Mutating a minibinder against a DjlA N-terminal domain protein

An arginine interrupts a largely hydrophobic stretch of helix on the target, a co-chaperone DjlA N-terminal domain-containing protein from Chitinophagaceae. A 92-residue minibinder covers this stretch with its second and fifth helices. All structures and binding outcomes here come from computation, not measurement.

Target sequence: MYTGLLKAPEEGICHLFYYCCMKDGKFEESELDNISDKLVSIGLQKKLNFKDEMRKFKSYQNTITDEDIYLKYLISIINSNNNLALFSWCIELCAADGNISDDEDRLLDRIGNLLNIGDTEQDLIRRLMIQRGKVLQEKAF

Starting binder: SELVEVQREMVKNEKLMLIMYDLIIAAVEGLSPEQIEKKMNQLIKDYGVEDEDDKALARQLFEHIKANPPEEVALEALDVIAEFEAERAANN

Predicted complex (target, then binder):
Amino acid sequence: MYTGLLKAPEEGICHLFYYCCMKDGKFEESELDNISDKLVSIGLQKKLNFKDEMRKFKSYQNTITDEDIYLKYLISIINSNNNLALFSWCIELCAADGNISDDEDRLLDRIGNLLNIGDTEQDLIRRLMIQRGKVLQEKAF
Amino acid sequence: SELVEVQREMVKNEKLMLIMYDLIIAAVEGLSPEQIEKKMNQLIKDYGVEDEDDKALARQLFEHIKANPPEEVALEALDVIAEFEAERAANN
């Protein structure tokens, strides 16, 4: 049960990212790389063992029966001081290729609403991140 | 109008365009001017922006972000991108 495994804010952030990027219960390697890179960029690698966190996630992911209850739990343990920044990170990961699928869009709407973010701010961040992702996809850095 | 002109120049360069998006997103997220300035300086380093005129454009955008509501800056940037993409399509 995830409530017994996840207690710290950094665990909540990490597993929220896993859940945002999971497709049909699975991860692509590029998505895992993007998640790890993001966690490093925000300084959470010092508090997390990424192999242990993925092992935890895989141990409970098939037991998630109520998405809203699960997301509310993660949001509660994250206890973010800046919900817009947290939402923006979730969108960044979903929009990495310049597109957001219908399933991701629905999930991001749910997260944004649970974080009490107004529709205008959700729309602006989403639009900006999609355009940013398109530029990144077209670049050969 | 000055904000629009800065954004129009920044979208001509992919590195500056990414900096523009990252700074405006930080403003929408509600980061303080001090946090946004630190982010600008880090982005200039990370993307390898060495041209002094390009650095000045990033600084000018930051000053407009300080002076304007973040929602207005974001909407204007999205309009500038749409204009740029339409002009690019018409010329190619």

The arginine is the target's Arg132, with Leu124, Ile125 and Leu128 to one side and Val135 and Leu136 to the other. Mutated residues always belong to the binder, and the residues they touch to the target. Each mutant is built on and compared with the current lead, initially the starting binder.

The first mutant has tyrosine in place of Met17, which rests on the target's Val135. It ranks far worse. The ring keeps Val135 and reaches Phe141, while the binder's Asp22 packs less against Arg132. These small shifts do not explain so large a drop.

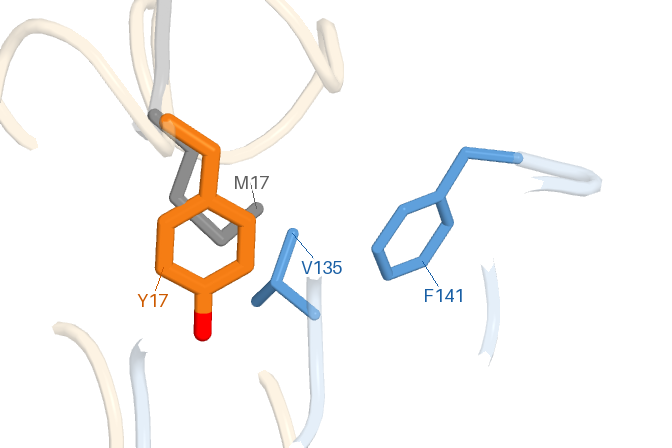
Tyrosine in place of Met17 beside target Val135 and Phe141, with the old side chain gray, the new one orange and target residues blue. In every panel, a dashed line is a polar contact in that particular model; the text goes by what most predictions agree on, which may be fewer bonds.

Next come leucine in place of Val28, proline in place of Leu75 and glutamate in place of Leu78. The originals touch Ile125, Leu124, and the Arg127 and Leu128 pair, respectively. By the model, this mutant is far less likely to bind, and no reliable complex emerges. Proline may disrupt the fifth helix and glutamate may suit the hydrophobic surface poorly, but neither is tested alone.

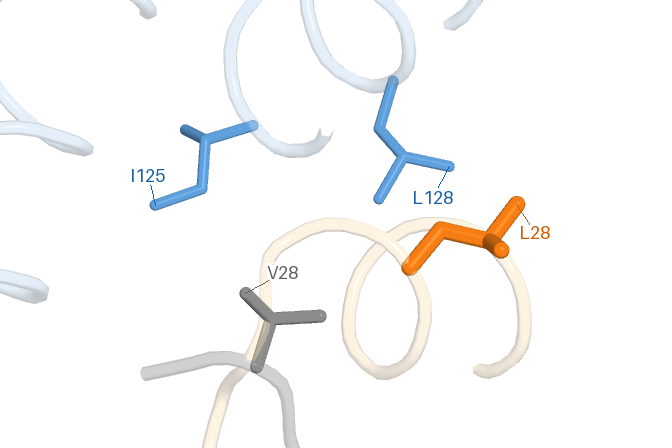
Leucine in place of Val28, overlaid on the lead's pose, with target Ile125 and Leu128.

Tryptophan in place of Leu78 changes only the residue lying against Arg127 and Leu128. The mutant ranks worse. The indole adds Leu124 and a hydrogen bond to Gln131, but the binder's Leu75 loses Leu124. Its bulk may disturb neighboring packing.

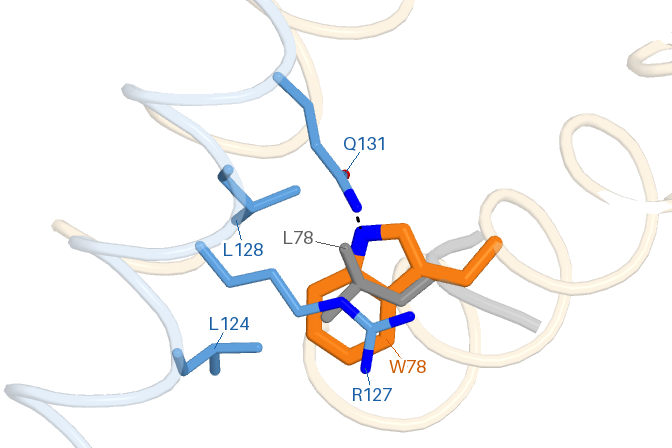
Tryptophan in place of Leu78, with target Leu124, Arg127, Leu128 and Gln131.

Another mutant combines glutamine in place of Ile24, glutamine in place of Glu71 and lysine in place of Leu75. Ile24 touches Leu128, and the other two touch Leu124. The ranking is far worse, and the model cannot place the binder with confidence. Turning two hydrophobic side chains polar plausibly leaves these target leucines poorly covered.

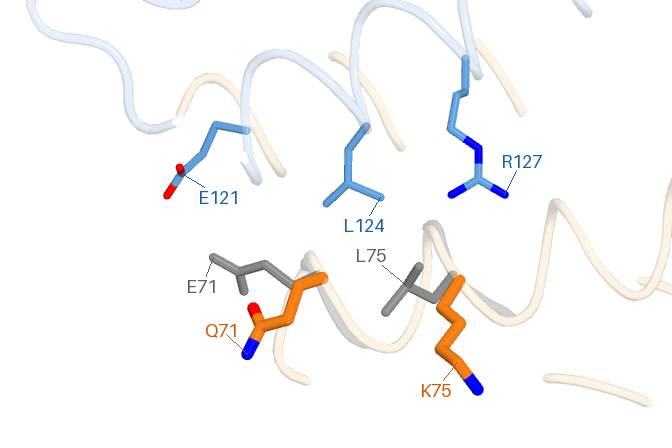
Glutamine in place of Glu71 and lysine in place of Leu75, overlaid on the lead's pose, with target Glu121, Leu124 and Arg127.

Glutamate in place of Tyr21 comes with tyrosine in place of Glu29 and isoleucine in place of Leu78. Tyr21 spans Leu128, Gln131 and Arg132, while Leu78 meets Arg127 and Leu128. Glu29 touches Leu84 and Ala85 and hydrogen-bonds to Ser88 and, through backbone, Asn82. Binding is far less likely, by the model, and the docking is uncertain. Burying a charge at position 21 may be costly, though any of the three could contribute.

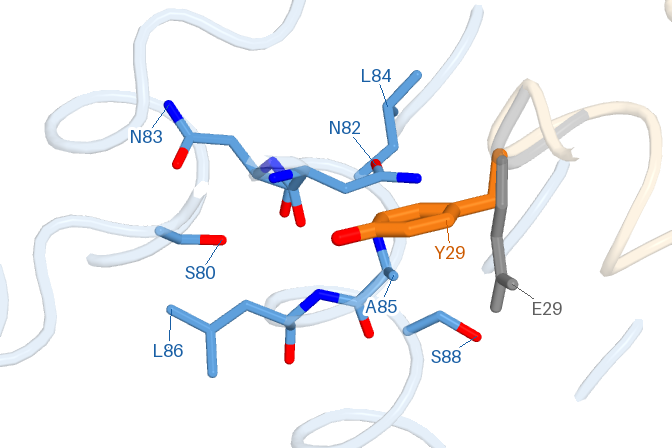
Tyrosine in place of Glu29, overlaid on the lead's pose, with target Asn82, Leu84, Ala85 and Ser88.

Lysine in place of Glu14 reverses a charge that lies against Val135 and Lys139. This mutant ranks better and becomes the current lead. Lys14 packs on Val135 and Phe141 and hydrogen-bonds to the backbone of Glu138, and the binder's Arg88 gains a salt bridge to that glutamate. An amine can donate to a backbone carbonyl where a carboxylate cannot, which probably helps hold the target's tail.

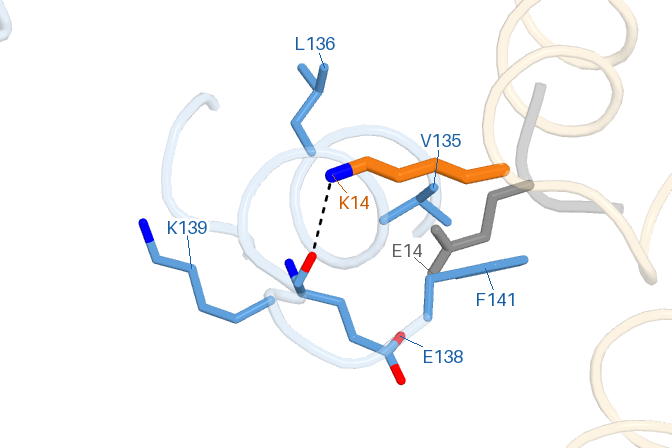
Lysine in place of Glu14, with target Val135, Leu136, Glu138, Lys139 and Phe141.

On this lead, valine in place of Ala74 enlarges a residue facing Leu124 and Leu128. The result ranks far worse. Valine touches both leucines, but the binder's Leu78 loses Leu128. A branched side chain may crowd this spot, and valine also favors helices less than alanine does.

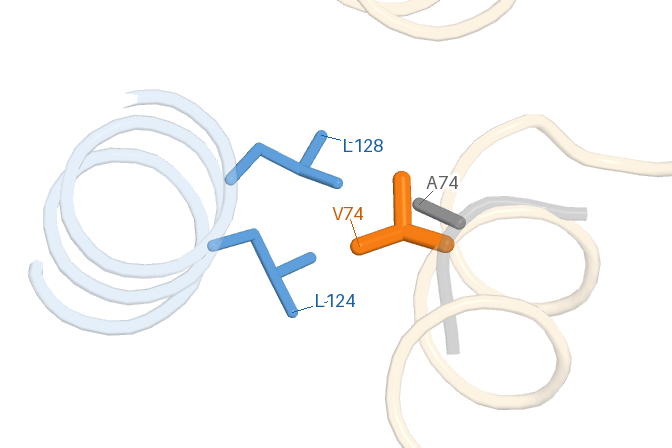
Valine in place of Ala74, with target Leu124 and Leu128.

Tryptophan in place of Leu78, the partner of Arg127 and Leu128, is now tried alongside Lys14. It is less likely to bind, by the model. The indole again reaches Leu124 and hydrogen-bonds to Gln131. This time the binder's Leu75 loses no contact, so that loss cannot explain both results, and the contacts leave the cause unclear.

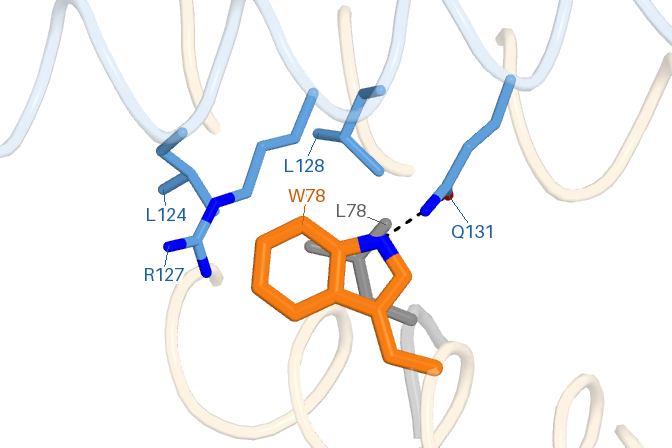
Tryptophan in place of Leu78 in the Lys14 binder, with target Leu124, Arg127, Leu128 and Gln131.

Tyrosine in place of Asp22 alters the residue that forms a salt bridge with Arg132. It ranks worse. The ring packs on the arginine, as does the binder's Ile25, but packing apparently does not make up for the missing charge pair.

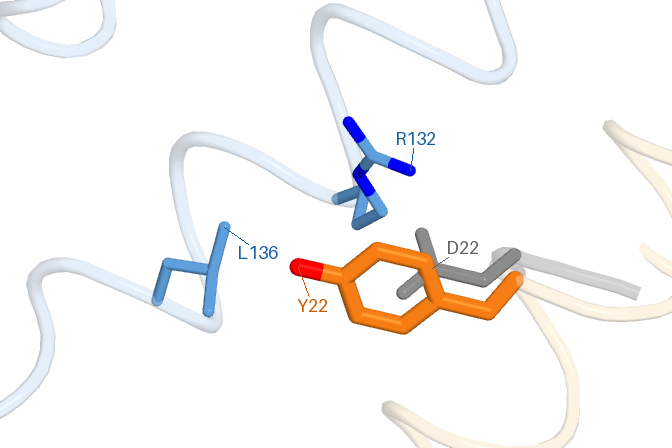
Tyrosine in place of Asp22, with target Arg132 and Leu136.

Three mutations follow together: tyrosine in place of Met17, leucine in place of Tyr21 and isoleucine in place of Glu29. In the current lead, Met17 touches Val135 and Phe141, Tyr21 covers Leu128, Gln131 and Arg132, and Glu29 meets Asn82, Ala85 and Ser88. The mutant ranks far better, and all three are carried forward with Lys14.

Tyr17 now hydrogen-bonds to Gln131, as does the binder's Glu85, and Leu21 packs on Gln131 and Arg132. Ile29 gives up Ser88 but keeps the backbone bond to Asn82 and nestles among Leu84, Ala85 and Ile125, a patch suited to a hydrocarbon. Since Tyr17 alone ranked far worse on the starting binder, context seems to matter: the smaller Leu21, one helical turn away, may give its ring room. No single mutation can be credited.

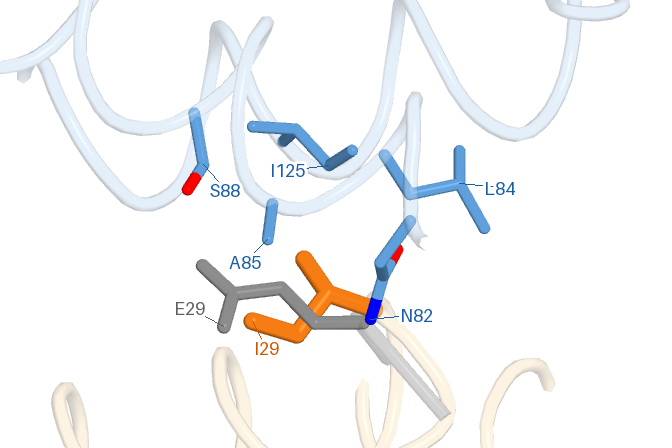
Isoleucine in place of Glu29, with target Asn82, Leu84, Ala85, Ser88 and Ile125.

The next mutant has valine in place of Asn13, methionine in place of Ile29 and tyrosine in place of Arg88. Asn13 grazes Phe141, Ile29 sits on the patch just described, and Arg88 pairs with Glu138 and packs on Phe141. The model makes binding far less likely. Val13 still grazes Phe141, Met29 loses Leu84 and Ile125, and Tyr88 only brushes the tail, without a salt bridge. Loosening at both ends of the interface is a likely reason.

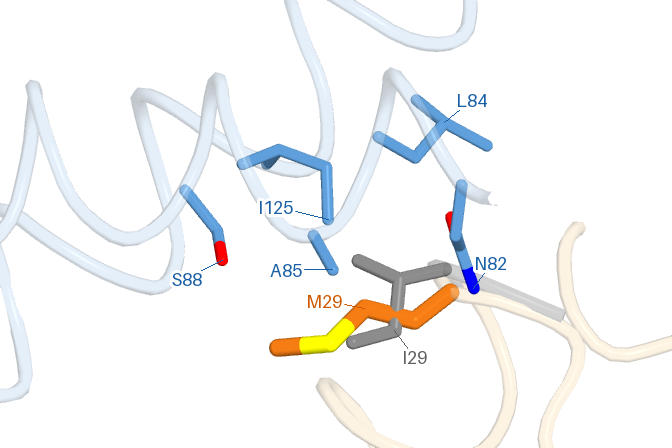
Methionine in place of Ile29, with target Asn82, Leu84, Ala85, Ser88 and Ile125.

Phenylalanine in place of Leu78 sets a ring where leucine meets Arg127 and Leu128. The ranking is about level, so the current lead stays. Both contacts persist, although the binder's Ala74 and Leu75 lose Leu124. The position seems to accept a ring smaller than tryptophan's, without benefit.

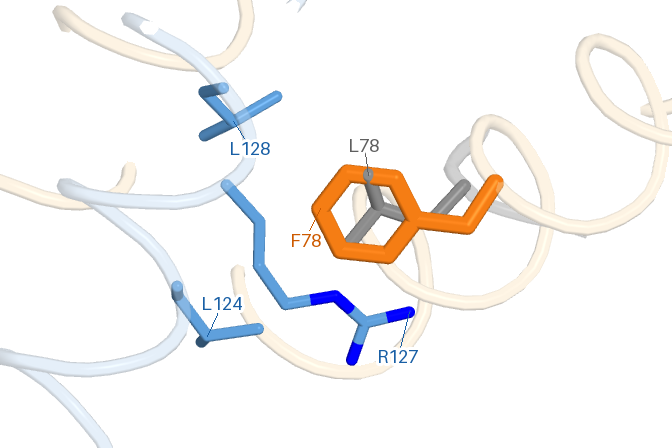
Phenylalanine in place of Leu78, with target Leu124, Arg127 and Leu128.

Valine in place of Leu21 shortens the side chain against Gln131 and Arg132. By the model, it is about as likely to bind, and Leu21 is kept. Valine touches Leu128 and Arg132, while the binder's Tyr17 loses its hydrogen bond to Gln131. That bond therefore seems dispensable, and either aliphatic residue serves.

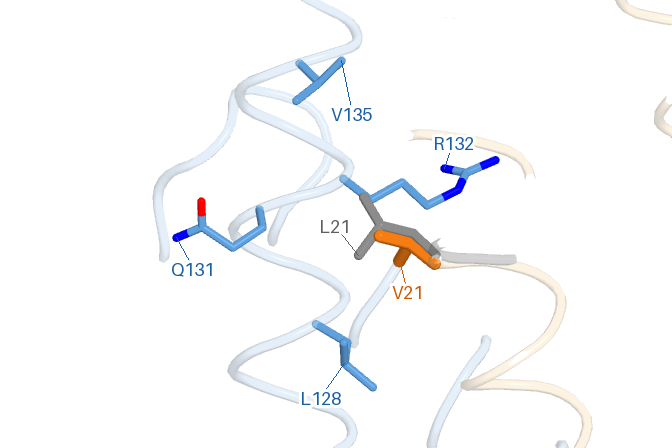
Valine in place of Leu21, with target Leu128, Gln131, Arg132 and Val135.

With phenylalanine in place of Ala74, a ring replaces the methyl group on Leu124. This ranks worse. Phe74 reaches Leu124, Arg127 and Leu128, but the binder's Glu71 and Leu75 both lose Leu124. As with valine, added bulk appears to cost the neighbors their packing.

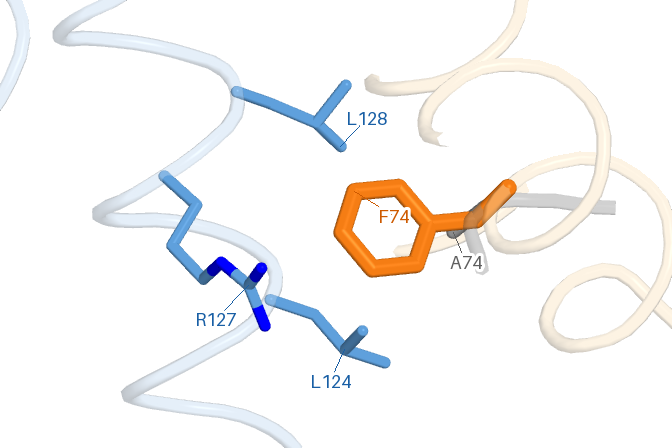
Phenylalanine in place of Ala74, with target Leu124, Arg127 and Leu128.

Methionine in place of Asn13 changes a loop residue that only skims Phe141. The mutant ranks about the same and is not adopted. Methionine makes equally faint contact, suggesting that this position contributes little.

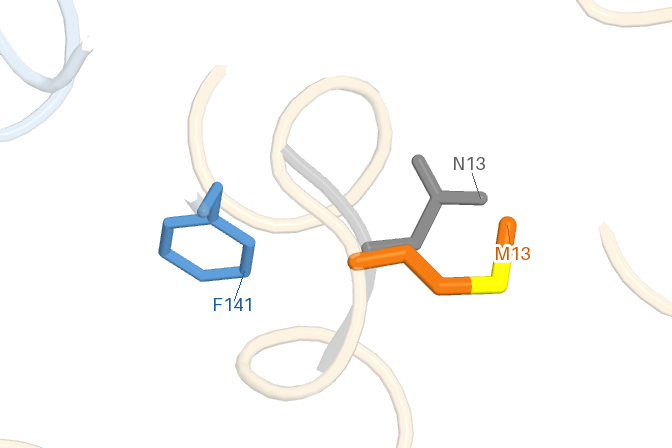
Methionine in place of Asn13, with target Phe141.

Leucine in place of Tyr47 and tyrosine in place of Phe62 accompany lysine in place of Glu71. Only Glu71 steadily touches the target, at Thr120 and Leu124. The ranking hardly moves, leaving the current lead as it is. Lys71 keeps both contacts and adds a salt bridge to Glu121, perhaps too exposed to water to count for much.

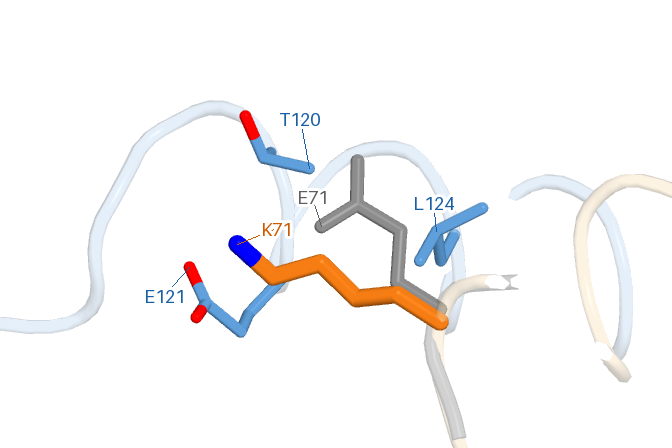
Lysine in place of Glu71, with target Thr120, Glu121 and Leu124.

Asparagine in place of Tyr17 is combined with lysine in place of Ile25 and leucine in place of Glu71. Tyr17 touches Gln131, Val135 and Phe141, Ile25 covers Leu128 and Met129, and Glu71 meets Thr120 and Leu124. This mutant is far less likely to bind, by the model. Asn17 retains only Val135, and Leu71 only Leu124. Lys25 leaves Leu128 and pairs with the target's Glu92, but also approaches the like-charged Lys38. Lost hydrophobic cover probably matters, though the mutations are not separated.

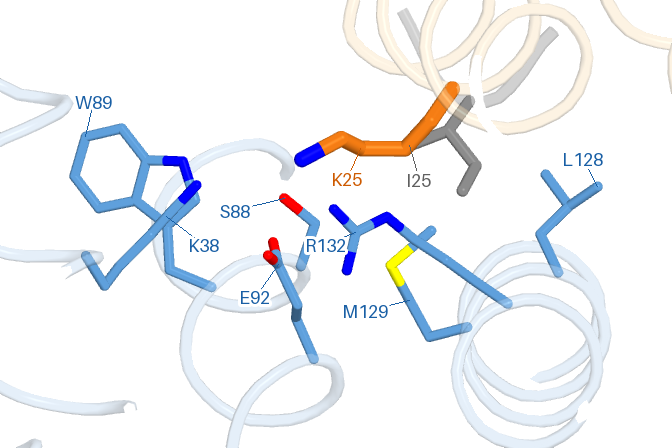
Lysine in place of Ile25, with target Lys38, Glu92, Leu128 and Met129.

Glutamine in place of Asn92 lengthens the binder's terminal residue, which has no lasting target contact. It ranks about level and is set aside. Glutamine finds no steady partner either, which fits the unchanged prediction.

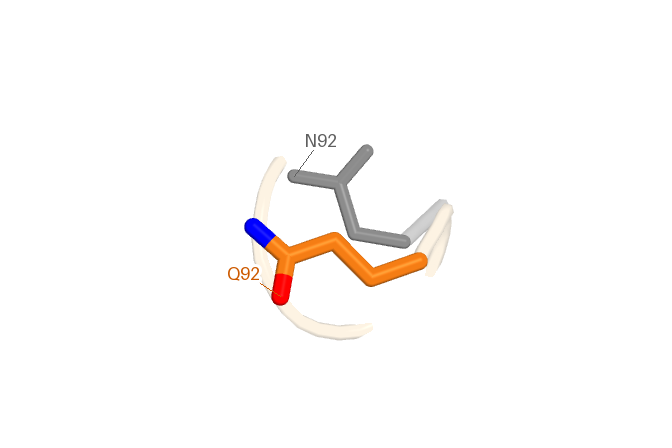
Glutamine in place of Asn92, with no target residue near enough to draw.

Tyrosine in place of Glu71 removes a charge beside Thr120 and Leu124. The model finds binding about equally likely, and Glu71 stays. The ring packs on Glu121 and Leu124, while the binder's Ile29 loses Ile125. This edge position appears to tolerate varied chemistry.

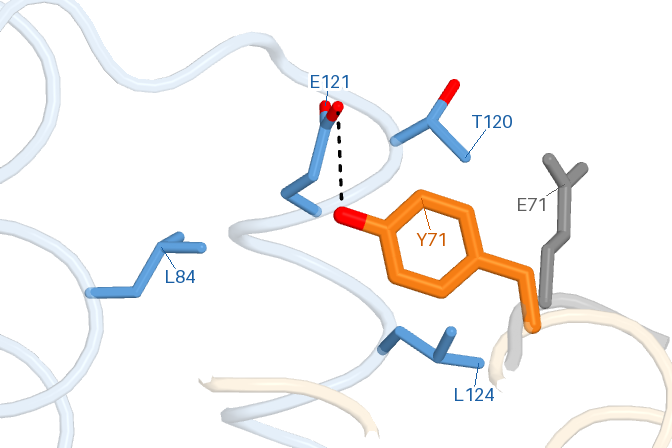
Tyrosine in place of Glu71, with target Thr120, Glu121 and Leu124.

The best design overall carries Lys14, Tyr17, Leu21 and Ile29. It ranks far better than the starting binder, and its predicted interface is confident.

Final binder: SELVEVQREMVKNKKLYLIMLDLIIAAVIGLSPEQIEKKMNQLIKDYGVEDEDDKALARQLFEHIKANPPEEVALEALDVIAEFEAERAANN

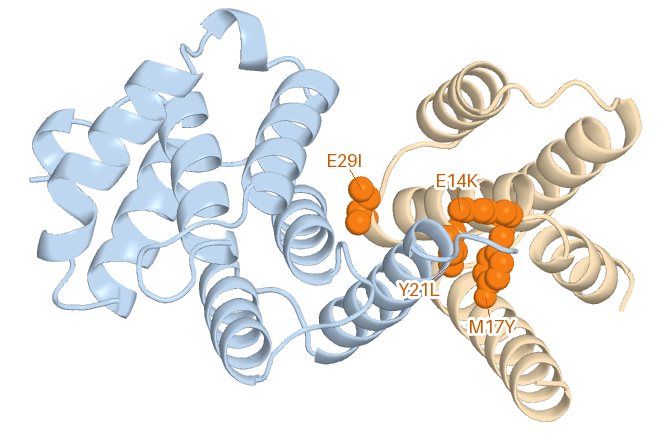
The final complex, with the target pale blue, the binder pale orange and side chains that differ from the start as orange spheres.

For this target, the predictions favor hydrophobic cover along its helix. Binder Ile24, Ile25, Val28, Leu75 and Leu78 cover target Leu124, Ile125, Leu128 and Met129, while binder Leu18 meets Val135 and Leu136. Position 74 does best as alanine, and position 78 as leucine or phenylalanine. Tyrosine at 17, leucine or valine at 21 and isoleucine at 29 are favored as a set.

Around that core, the predictions favor lysine at binder position 14 for the backbone of the target's tail and aspartate at 22 for Arg132. Less directly, they support arginine at 88 for Glu138. Positions 13, 71 and 92 appear tolerant. The predictions argue against bulk at 74, tryptophan at 78, tyrosine at 17 on its own and, on the evidence of combined mutations, proline or polar side chains in the hydrophobic core.